A nanobody against clostridial PurS

The starting design is a 118-residue nanobody modelled against PurS, a subunit of phosphoribosylformylglycinamidine synthase from Clostridia. Structures and binding effects here are all computed, and none of these binders has been made or tested.

Target sequence: MFEARIYISLKKGILDLEGKTVKHGLKSLGYDQVEDVKTGKYLVLTLSTADRSAAEQAVEEMCEKLLVNKVMEEYTFELREVEE

Starting design: QVQLQESGGGLVQAGGSLRLSCAASGYTVSDLSMGWYRQAPGKEREFVAAILRSGFTGYADSVKGRFTISRDNAKNTVYLQMNSLKPEDTAVYYCAAKDSGFPSSLYWGQGTQVTVSS

A model of the two together, with the target as the first chain:
């Protein structure tokens, strides 16, 4: 069994409305050293496959077909074998 | 499909006020993070203000204390109250909305012109 941790973020050049809002909120609290805030999404999937290569392919397909907007987003992922 | 329609732009003298509106259709505004960006001629589009789904608001330093963003869920509309306007506030103002689902979607209005005369 595999645990997949998927990190989804905006591509460079895509305006991050939420990141800008958080940045200015932190500056309003006195954290003027904050130069940039980027937001992202995080998923943890549990996969019943026993084969690492099959798990990698499945995660890539899920991202391409559903989880990630390839026009404005990018992703990385980590696989960890876990107990059944 | 989300559609955003801005209104309320125009010509105003320095020190004056305007209220911009962004009416949303195809989505409930309380389910989106929504805000305003502006673009002056020859410059990049810059963040002005936003209201997140939680109701948390943020403002660019250049407008803080002068501009107020608010949300009216009954009218499915977000407002930008702009007070103490300066010539440097002259720009096209764009409404933006983000749905941070899987996948994320980002929507833009067509823009409304704000011109502040000295």
């Amino acid at each position: 069994m595999f645990e997949a941790r998927i990190y989804i973020s905006l591509k460079k050049g895509i305006l991050d409305l939420e990141g800008k809002t958080v940045k200015h909120g932190l500056k309003s609290l006195g954290y003027d050293q904050v130069e940039d805030v980027k937001t992202g999404k995080y998923l943890v999937l549990t996969l019943s496959t026993a084969d690492r290569s099959a798990a990698e392919q499945a995660v890539e397909e899920m991202c391409e077909k559903l989880l990630v907007n390839k026009v404005m987003e990018e992703y990385t992922f980590e696989l960890r074998e876990v107990e059944e | 499909q989300v559609q955003l329609q801005e209104s309320g732009g125009g010509l105003v003298q320095a020190g004056g006020s305007l209220r911009l509106s962004c009416a949303a259709s195809g989505y409930t505004v309380s389910d989106l993070s929504m805000g305003w960006y502006r673009q002056a001629p020859g410059k990049e589009r810059e963040f002005v203000a936003a209201i997140l789904r939680s109701g948390f608001t943020g403002y660019a330093d250049s407008v803080k204390g002068r501009f107020t963003i608010s949300r009216d869920n009954a009218k499915n509309t977000v407002y930008l109250q702009m007070n103490s306007l300066k010539p440097e506030d002259t720009a096209v103002y764009y409404c933006a909305a983000k749905d941070s689902g899987f996948p994320s979607s980002l929507y833009w209005g067509q823009g409304t012109q704000v011109t502040v005369s000295s």

Residues are numbered sequentially along each chain, without an antibody numbering scheme. The nanobody lays its framework and CDR2 along the target helix that includes Leu17, Glu18, Thr21 and His24, with framework Asp61 forming a salt bridge to the target's Lys27. Binder residues Ser33, Lys98 and Ser100 converge on Glu18. CDR3 reaches a second patch, where its Phe102 rests against the target's Ile8, Lys41, Leu43 and Leu67. Each step edits the parent sequence, meaning the best design so far.

Step 1. G35N with F102P gives a much poorer predicted binder. In the parent sequence, Gly35 of CDR1 just grazes the target's Leu17, while Phe102 covers a largely hydrophobic patch. The variant has no reliable pose. Asparagine may crowd Leu17, and proline removes the aromatic ring and constrains CDR3, but the effects cannot be separated.

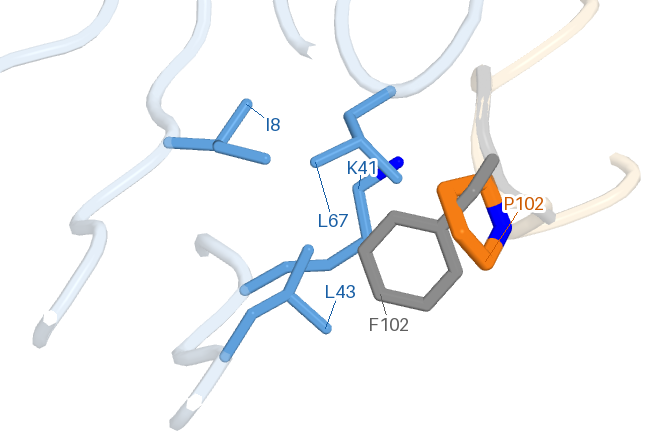
F102P beside the target's Ile8, Lys41, Leu43 and Leu67, with the old side chain gray, the new one orange and target residues blue. Each close-up shows one of several predicted models, with close polar atoms joined by dashes; the text follows the consensus of the predictions, so the two can differ.

Step 2. G58K makes a poorer predicted binder. Gly58 in CDR2 lies close to the target's Thr21, and with lysine there the complex cannot be placed with confidence. A long, charged side chain may simply lack room against the helix.

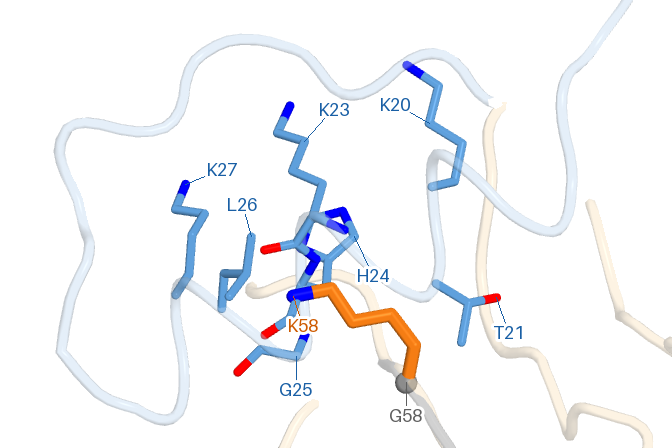
G58K laid onto the parent's pose, near the target's Thr21, His24 and Gly25.

Step 3. With P103Y and S104L, the design is a far poorer predicted binder. In the parent's CDR3, Pro103 packs against the target's Val68 and Asn69, and Ser104 hydrogen-bonds to Lys41 and Glu73, and through its backbone to Asn69. No dependable pose emerges. Leucine cannot replace the serine hydroxyl, and losing proline may loosen the loop.

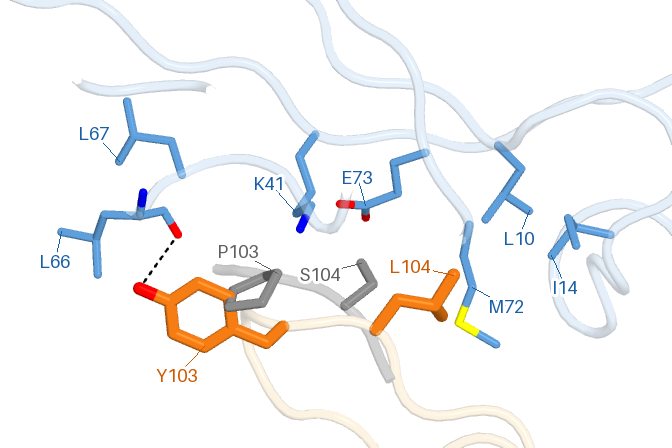
P103Y and S104L among the target's Lys41, Leu67, Met72 and Glu73.

Step 4. Combining S100G and F102M yields a poorer predicted binder. Gly100 loses the serine's hydrogen bond to the target's Glu18 and makes no stable contact. Met102 still meets the target's Lys41, Leu43 and Leu67, though no longer Ile8. Both edits add flexibility to CDR3, and either could be responsible.

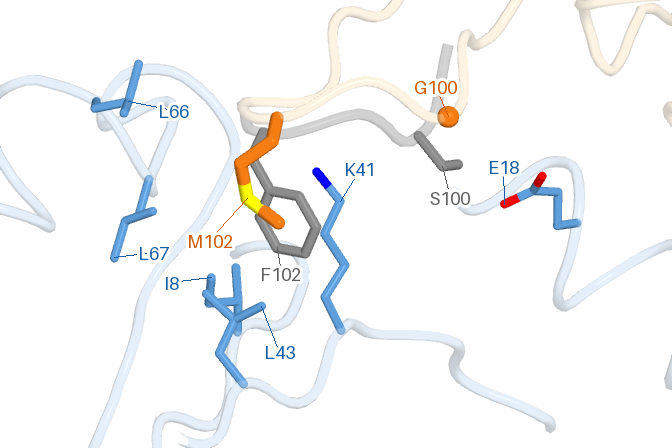
S100G and F102M with the target's Glu18, Ile8, Lys41, Leu43 and Leu67.

Step 5. Y59R together with F102R is a much poorer predicted binder. The parent's Tyr59, in CDR2, bonds to the target's His24 through its backbone, which another side chain could also allow. The variant has no trustworthy pose. Arg102 is the likelier culprit, since it would bring positive charge to the target's leucines and Lys41.

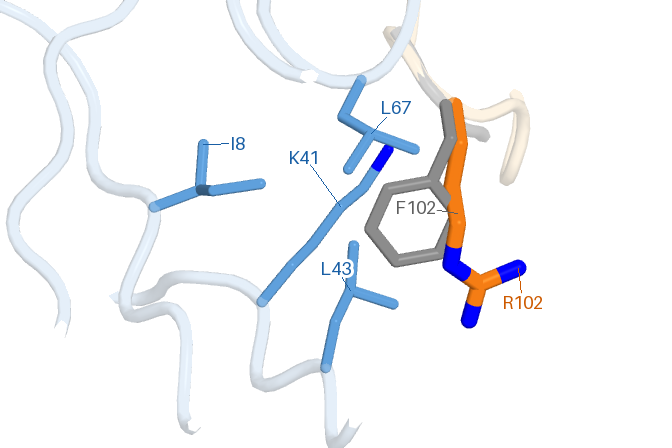
F102R against the target's Ile8, Lys41, Leu43 and Leu67.

Step 6. A poorer predicted binder results from S100A and S105I, both in CDR3. Ala100 gives up the hydrogen bond to the target's Glu18 and only brushes Lys41. Ile105, like the serine before it, scarcely reaches the target's Met72, so its greasy surface finds little to cover. Farther away, binder Phe47 leaves His24 and the Asp61 salt bridge to Lys27 breaks.

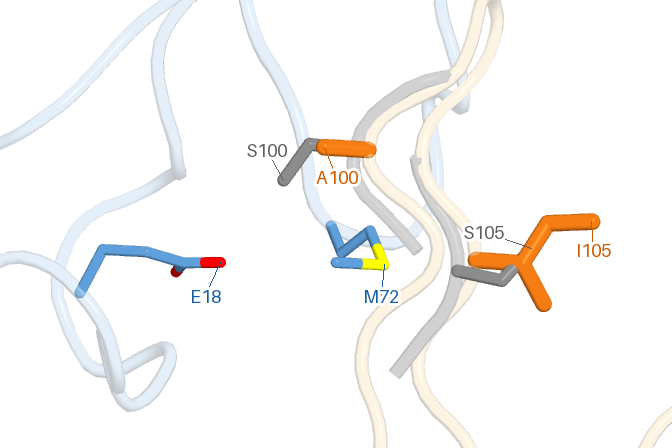
S100A and S105I near the target's Glu18 and Met72.

Step 7. The pair F56G and K98R is also a poorer predicted binder. Arg98 in CDR3 keeps the lysine's salt bridge to the target's Glu18, adds one to Asp16 and packs on Leu10. In CDR2, however, Gly56 loses the ring that lay over the target's Thr21 and Gly25, and framework contacts around His24 and Ser28 shift. The lost packing may outweigh the added charge pairing.

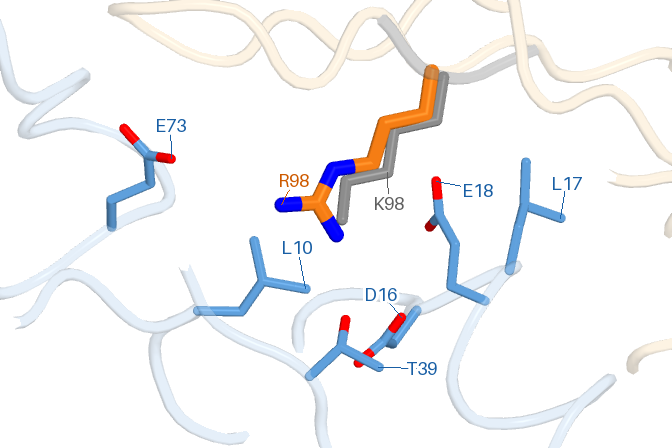
K98R with the target's Leu10, Asp16 and Glu18.

Step 8. A50G with Y59R is a much better predicted binder and becomes the parent sequence. Ala50 in CDR2 packed on the target's Leu17, whereas glycine only skims Leu17 and Thr21. Arg59 retains the backbone bond to His24. Binder Phe56 loses Thr21, and Lys64 its bond to the target's Ser28. These contacts do not explain the gain, and neither edit can be credited alone. Arg59 is evidently acceptable, which strengthens the suspicion of Arg102 in step 5.

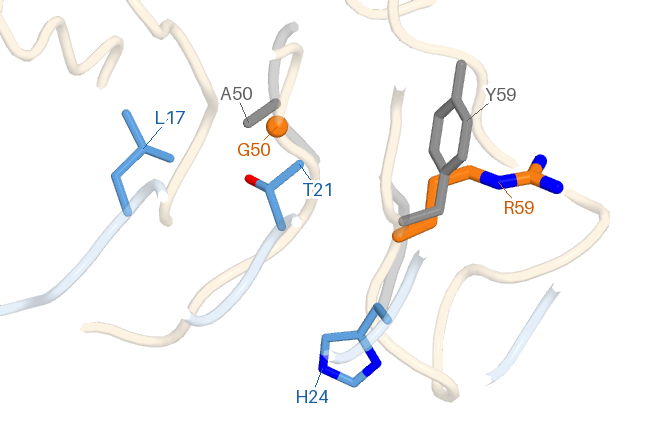
A50G and Y59R along the target's Leu17, Thr21 and His24.

Step 9. Introducing F102Y and S104F produces a far poorer predicted binder. Tyr102 holds the target's Lys41, Leu43 and Leu67 but not Ile8. Phe104 leans on the target's Met72, abandoning the serine's bonds to Lys41, Glu73 and Asn69, and binder Ser100 releases Glu18. As in step 3, a bulky hydrophobe replaces a small polar residue in a polar setting.

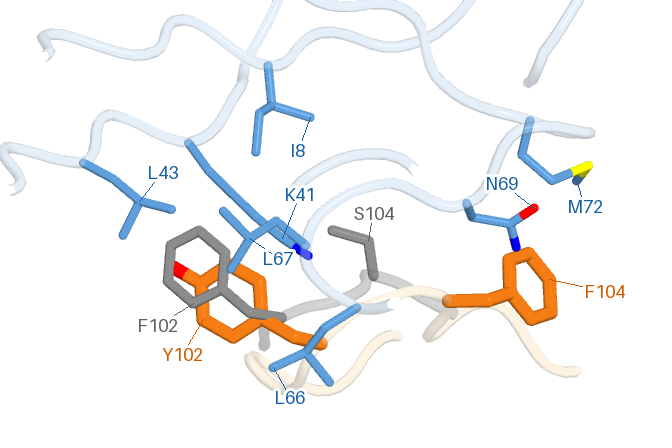
F102Y and S104F beside the target's Lys41, Leu43, Leu67, Asn69 and Met72.

Step 10. F102Y alone is about as good a predicted binder as the parent sequence, which stays in place. Tyrosine again trades away the target's Ile8 while keeping Lys41, Leu43 and Leu67, and binder Lys98 picks up Met72. Either ring appears to serve, so the damage in step 9 points to S104F.

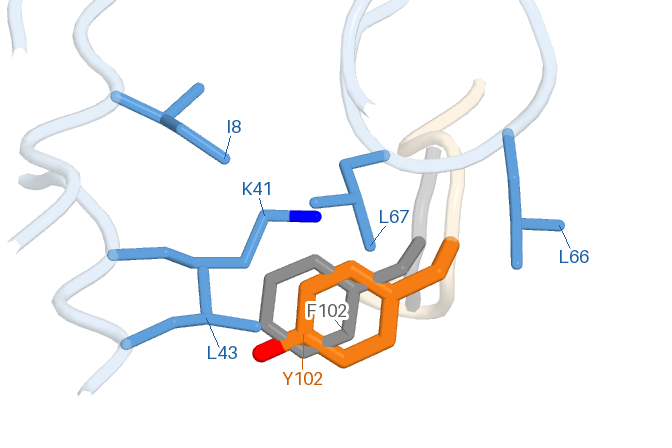
F102Y with the target's Ile8, Lys41, Leu43 and Leu67.

Step 11. M34P plus G50A makes a much poorer predicted binder. Pro34 in CDR1 loses the methionine's faint contact with the target's Leu17, and Ala50 touches Leu17 and Thr21 as lightly as glycine did. Binder Phe47 comes off both residues, and Asp61 parts from the target's Lys27. Proline may distort the strand it sits in, though the restored methyl at 50 could also contribute.

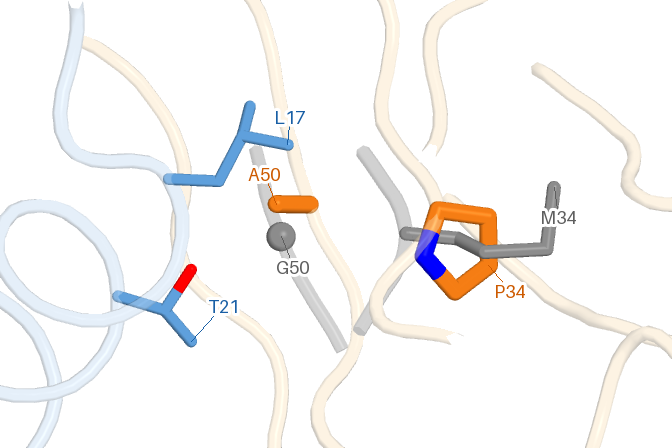
M34P and G50A near the target's Leu17 and Thr21.

Step 12. With S33V and F102Y, the design is a better predicted binder, and both edits are carried forward. Val33 in CDR1 exchanges a hydrogen bond to the target's Glu18 for packing on Leu17, while still touching Glu18. Tyr102 sits as in step 10. Binder Leu52 shifts from Glu18 to Val22, and Ser100 swaps its Glu18 bond for a backbone bond to Lys41. Since F102Y alone changed little, valine probably supplies the gain by covering Leu17.

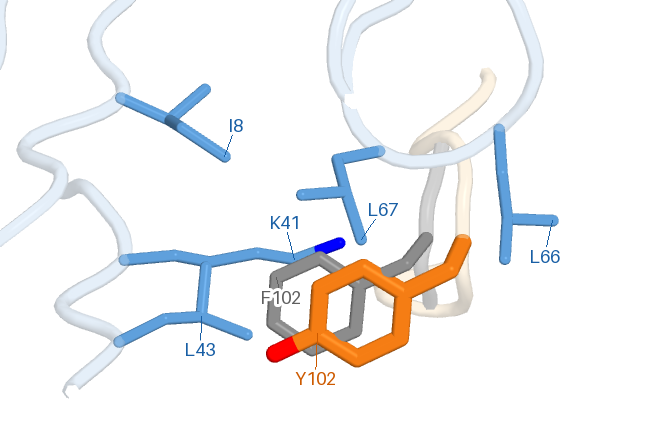
F102Y facing the target's Ile8, Lys41, Leu43, Leu66 and Leu67.

Step 13. I51E and Y102D together give a far poorer predicted binder. Position 51 in CDR2 hardly touches the target's Thr21 either way, but this side chain usually points into the nanobody core, where glutamate would be costly. Asp102 gives up the ring's packing and brings negative charge near the target's Glu73. Binder Lys98 also loses its salt bridge to Glu18, and Arg45 its contact with Leu15.

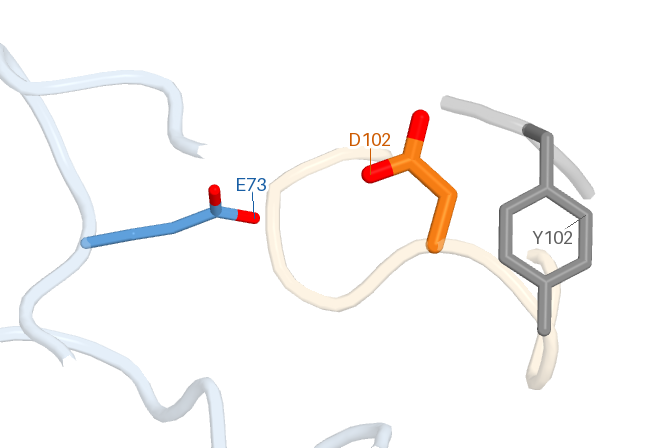
Y102D near the target's Glu73, with the parent laid onto the variant's pose.

Step 14. The CDR2 edits L52M and R59S make a poorer predicted binder. Met52 covers the target's Thr21 and Val22 as leucine did, and Ser59 keeps the backbone bond to His24. Binder Ser100 returns from Lys41 to Glu18, and Lys98 gains Met72. With the edited residues' contacts preserved, the cause of the decline is unclear.

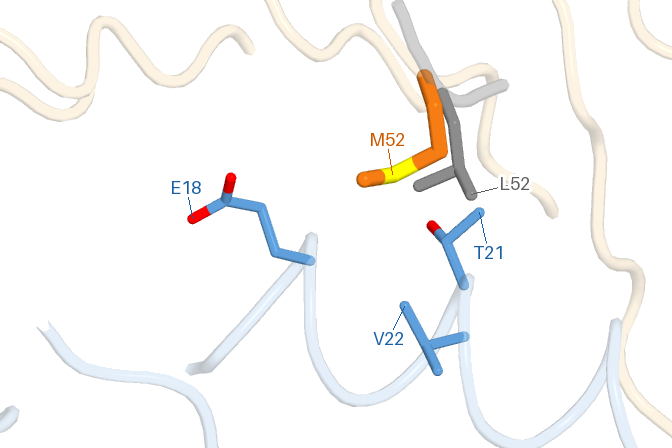
L52M beside the target's Glu18, Thr21 and Val22.

Step 15. A much poorer predicted binder comes from G50Y with Y102Q, and no convincing pose is found. Tyr50 would have to fit where glycine faces the target's Leu17 and Thr21, which probably leaves too little space. Gln102 puts a polar amide where a ring covered Leu43 and Leu67. Either could disrupt the interface.

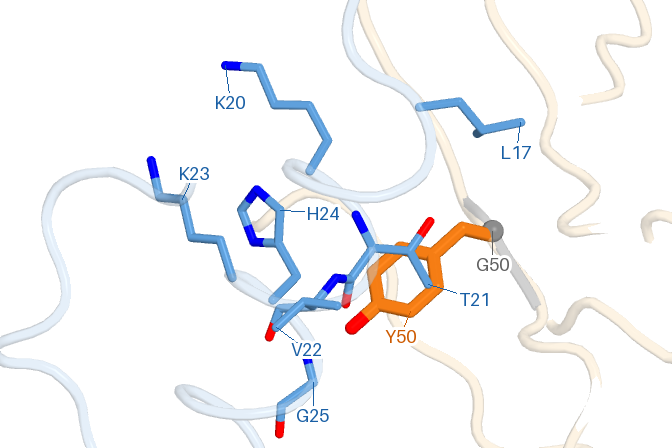
G50Y laid onto the parent's pose, against the target's Leu17, Lys20, Thr21 and His24.

Step 16. L106Y is a better predicted binder and is kept. Leu106 in CDR3 packed only on the target's Met72. Tyrosine extends across Leu10, Met72 and Glu73 and hydrogen-bonds to Glu73, while binder Ser104 loses its own Glu73 bond and Ser100 its backbone bond to Lys41. A ring tipped with a hydroxyl seems well suited to this mixed greasy and acidic surface.

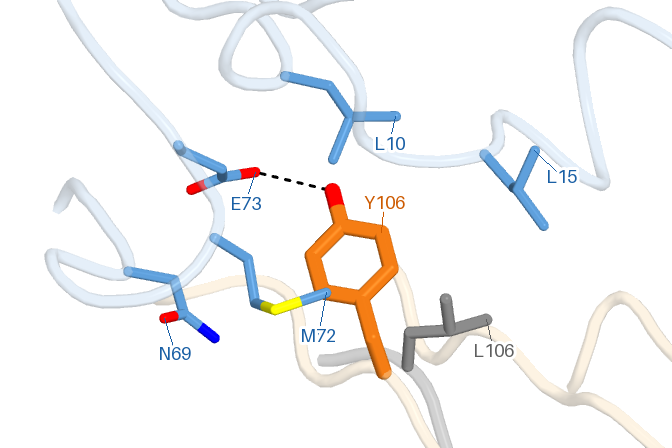
L106Y among the target's Leu10, Met72 and Glu73.

The best design overall carries S33V, A50G, Y59R, F102Y and L106Y. It is a far better predicted binder than the start, with a confidently modelled interface.

Final design: QVQLQESGGGLVQAGGSLRLSCAASGYTVSDLVMGWYRQAPGKEREFVAGILRSGFTGRADSVKGRFTISRDNAKNTVYLQMNSLKPEDTAVYYCAAKDSGYPSSYYWGQGTQVTVSS

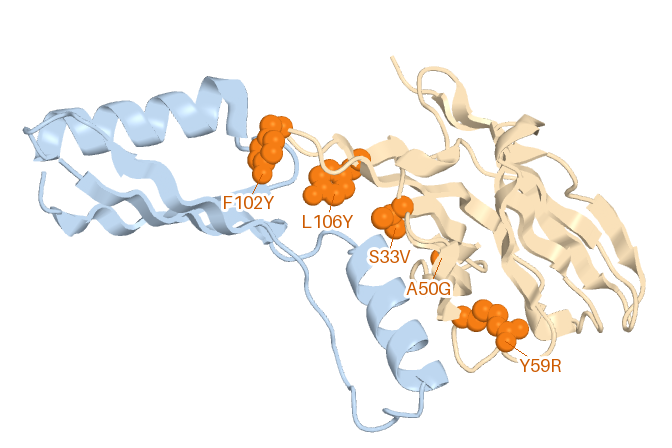
The whole final complex, with the target pale blue, the binder pale orange and side chains that differ from the start as orange spheres.

Along the target's helix and neighboring Leu15, the predictions favor close hydrophobic cover from binder Val33, Tyr37, Phe47, Leu52, Phe56 and Trp108. They favor glycine at 58, and Gly50 paired with Arg59, although that pair's benefit remains unexplained. Binder Lys98 and Asp61 supply charge partners for the target's Glu18 and Lys27.

In CDR3, the predictions favor phenylalanine or tyrosine at 102 over the target's Lys41, Leu43 and Leu67. The best design also keeps Pro103 against Val68 and Asn69, the small polar Ser104 bonded to Lys41 and Asn69, and Tyr106 reaching Leu10, Met72 and Glu73. The changes to avoid, mostly inferred from paired edits, are large side chains at 50 or 58, bulky hydrophobes at 104, charged or amide side chains at 102, and proline at 34 or 102.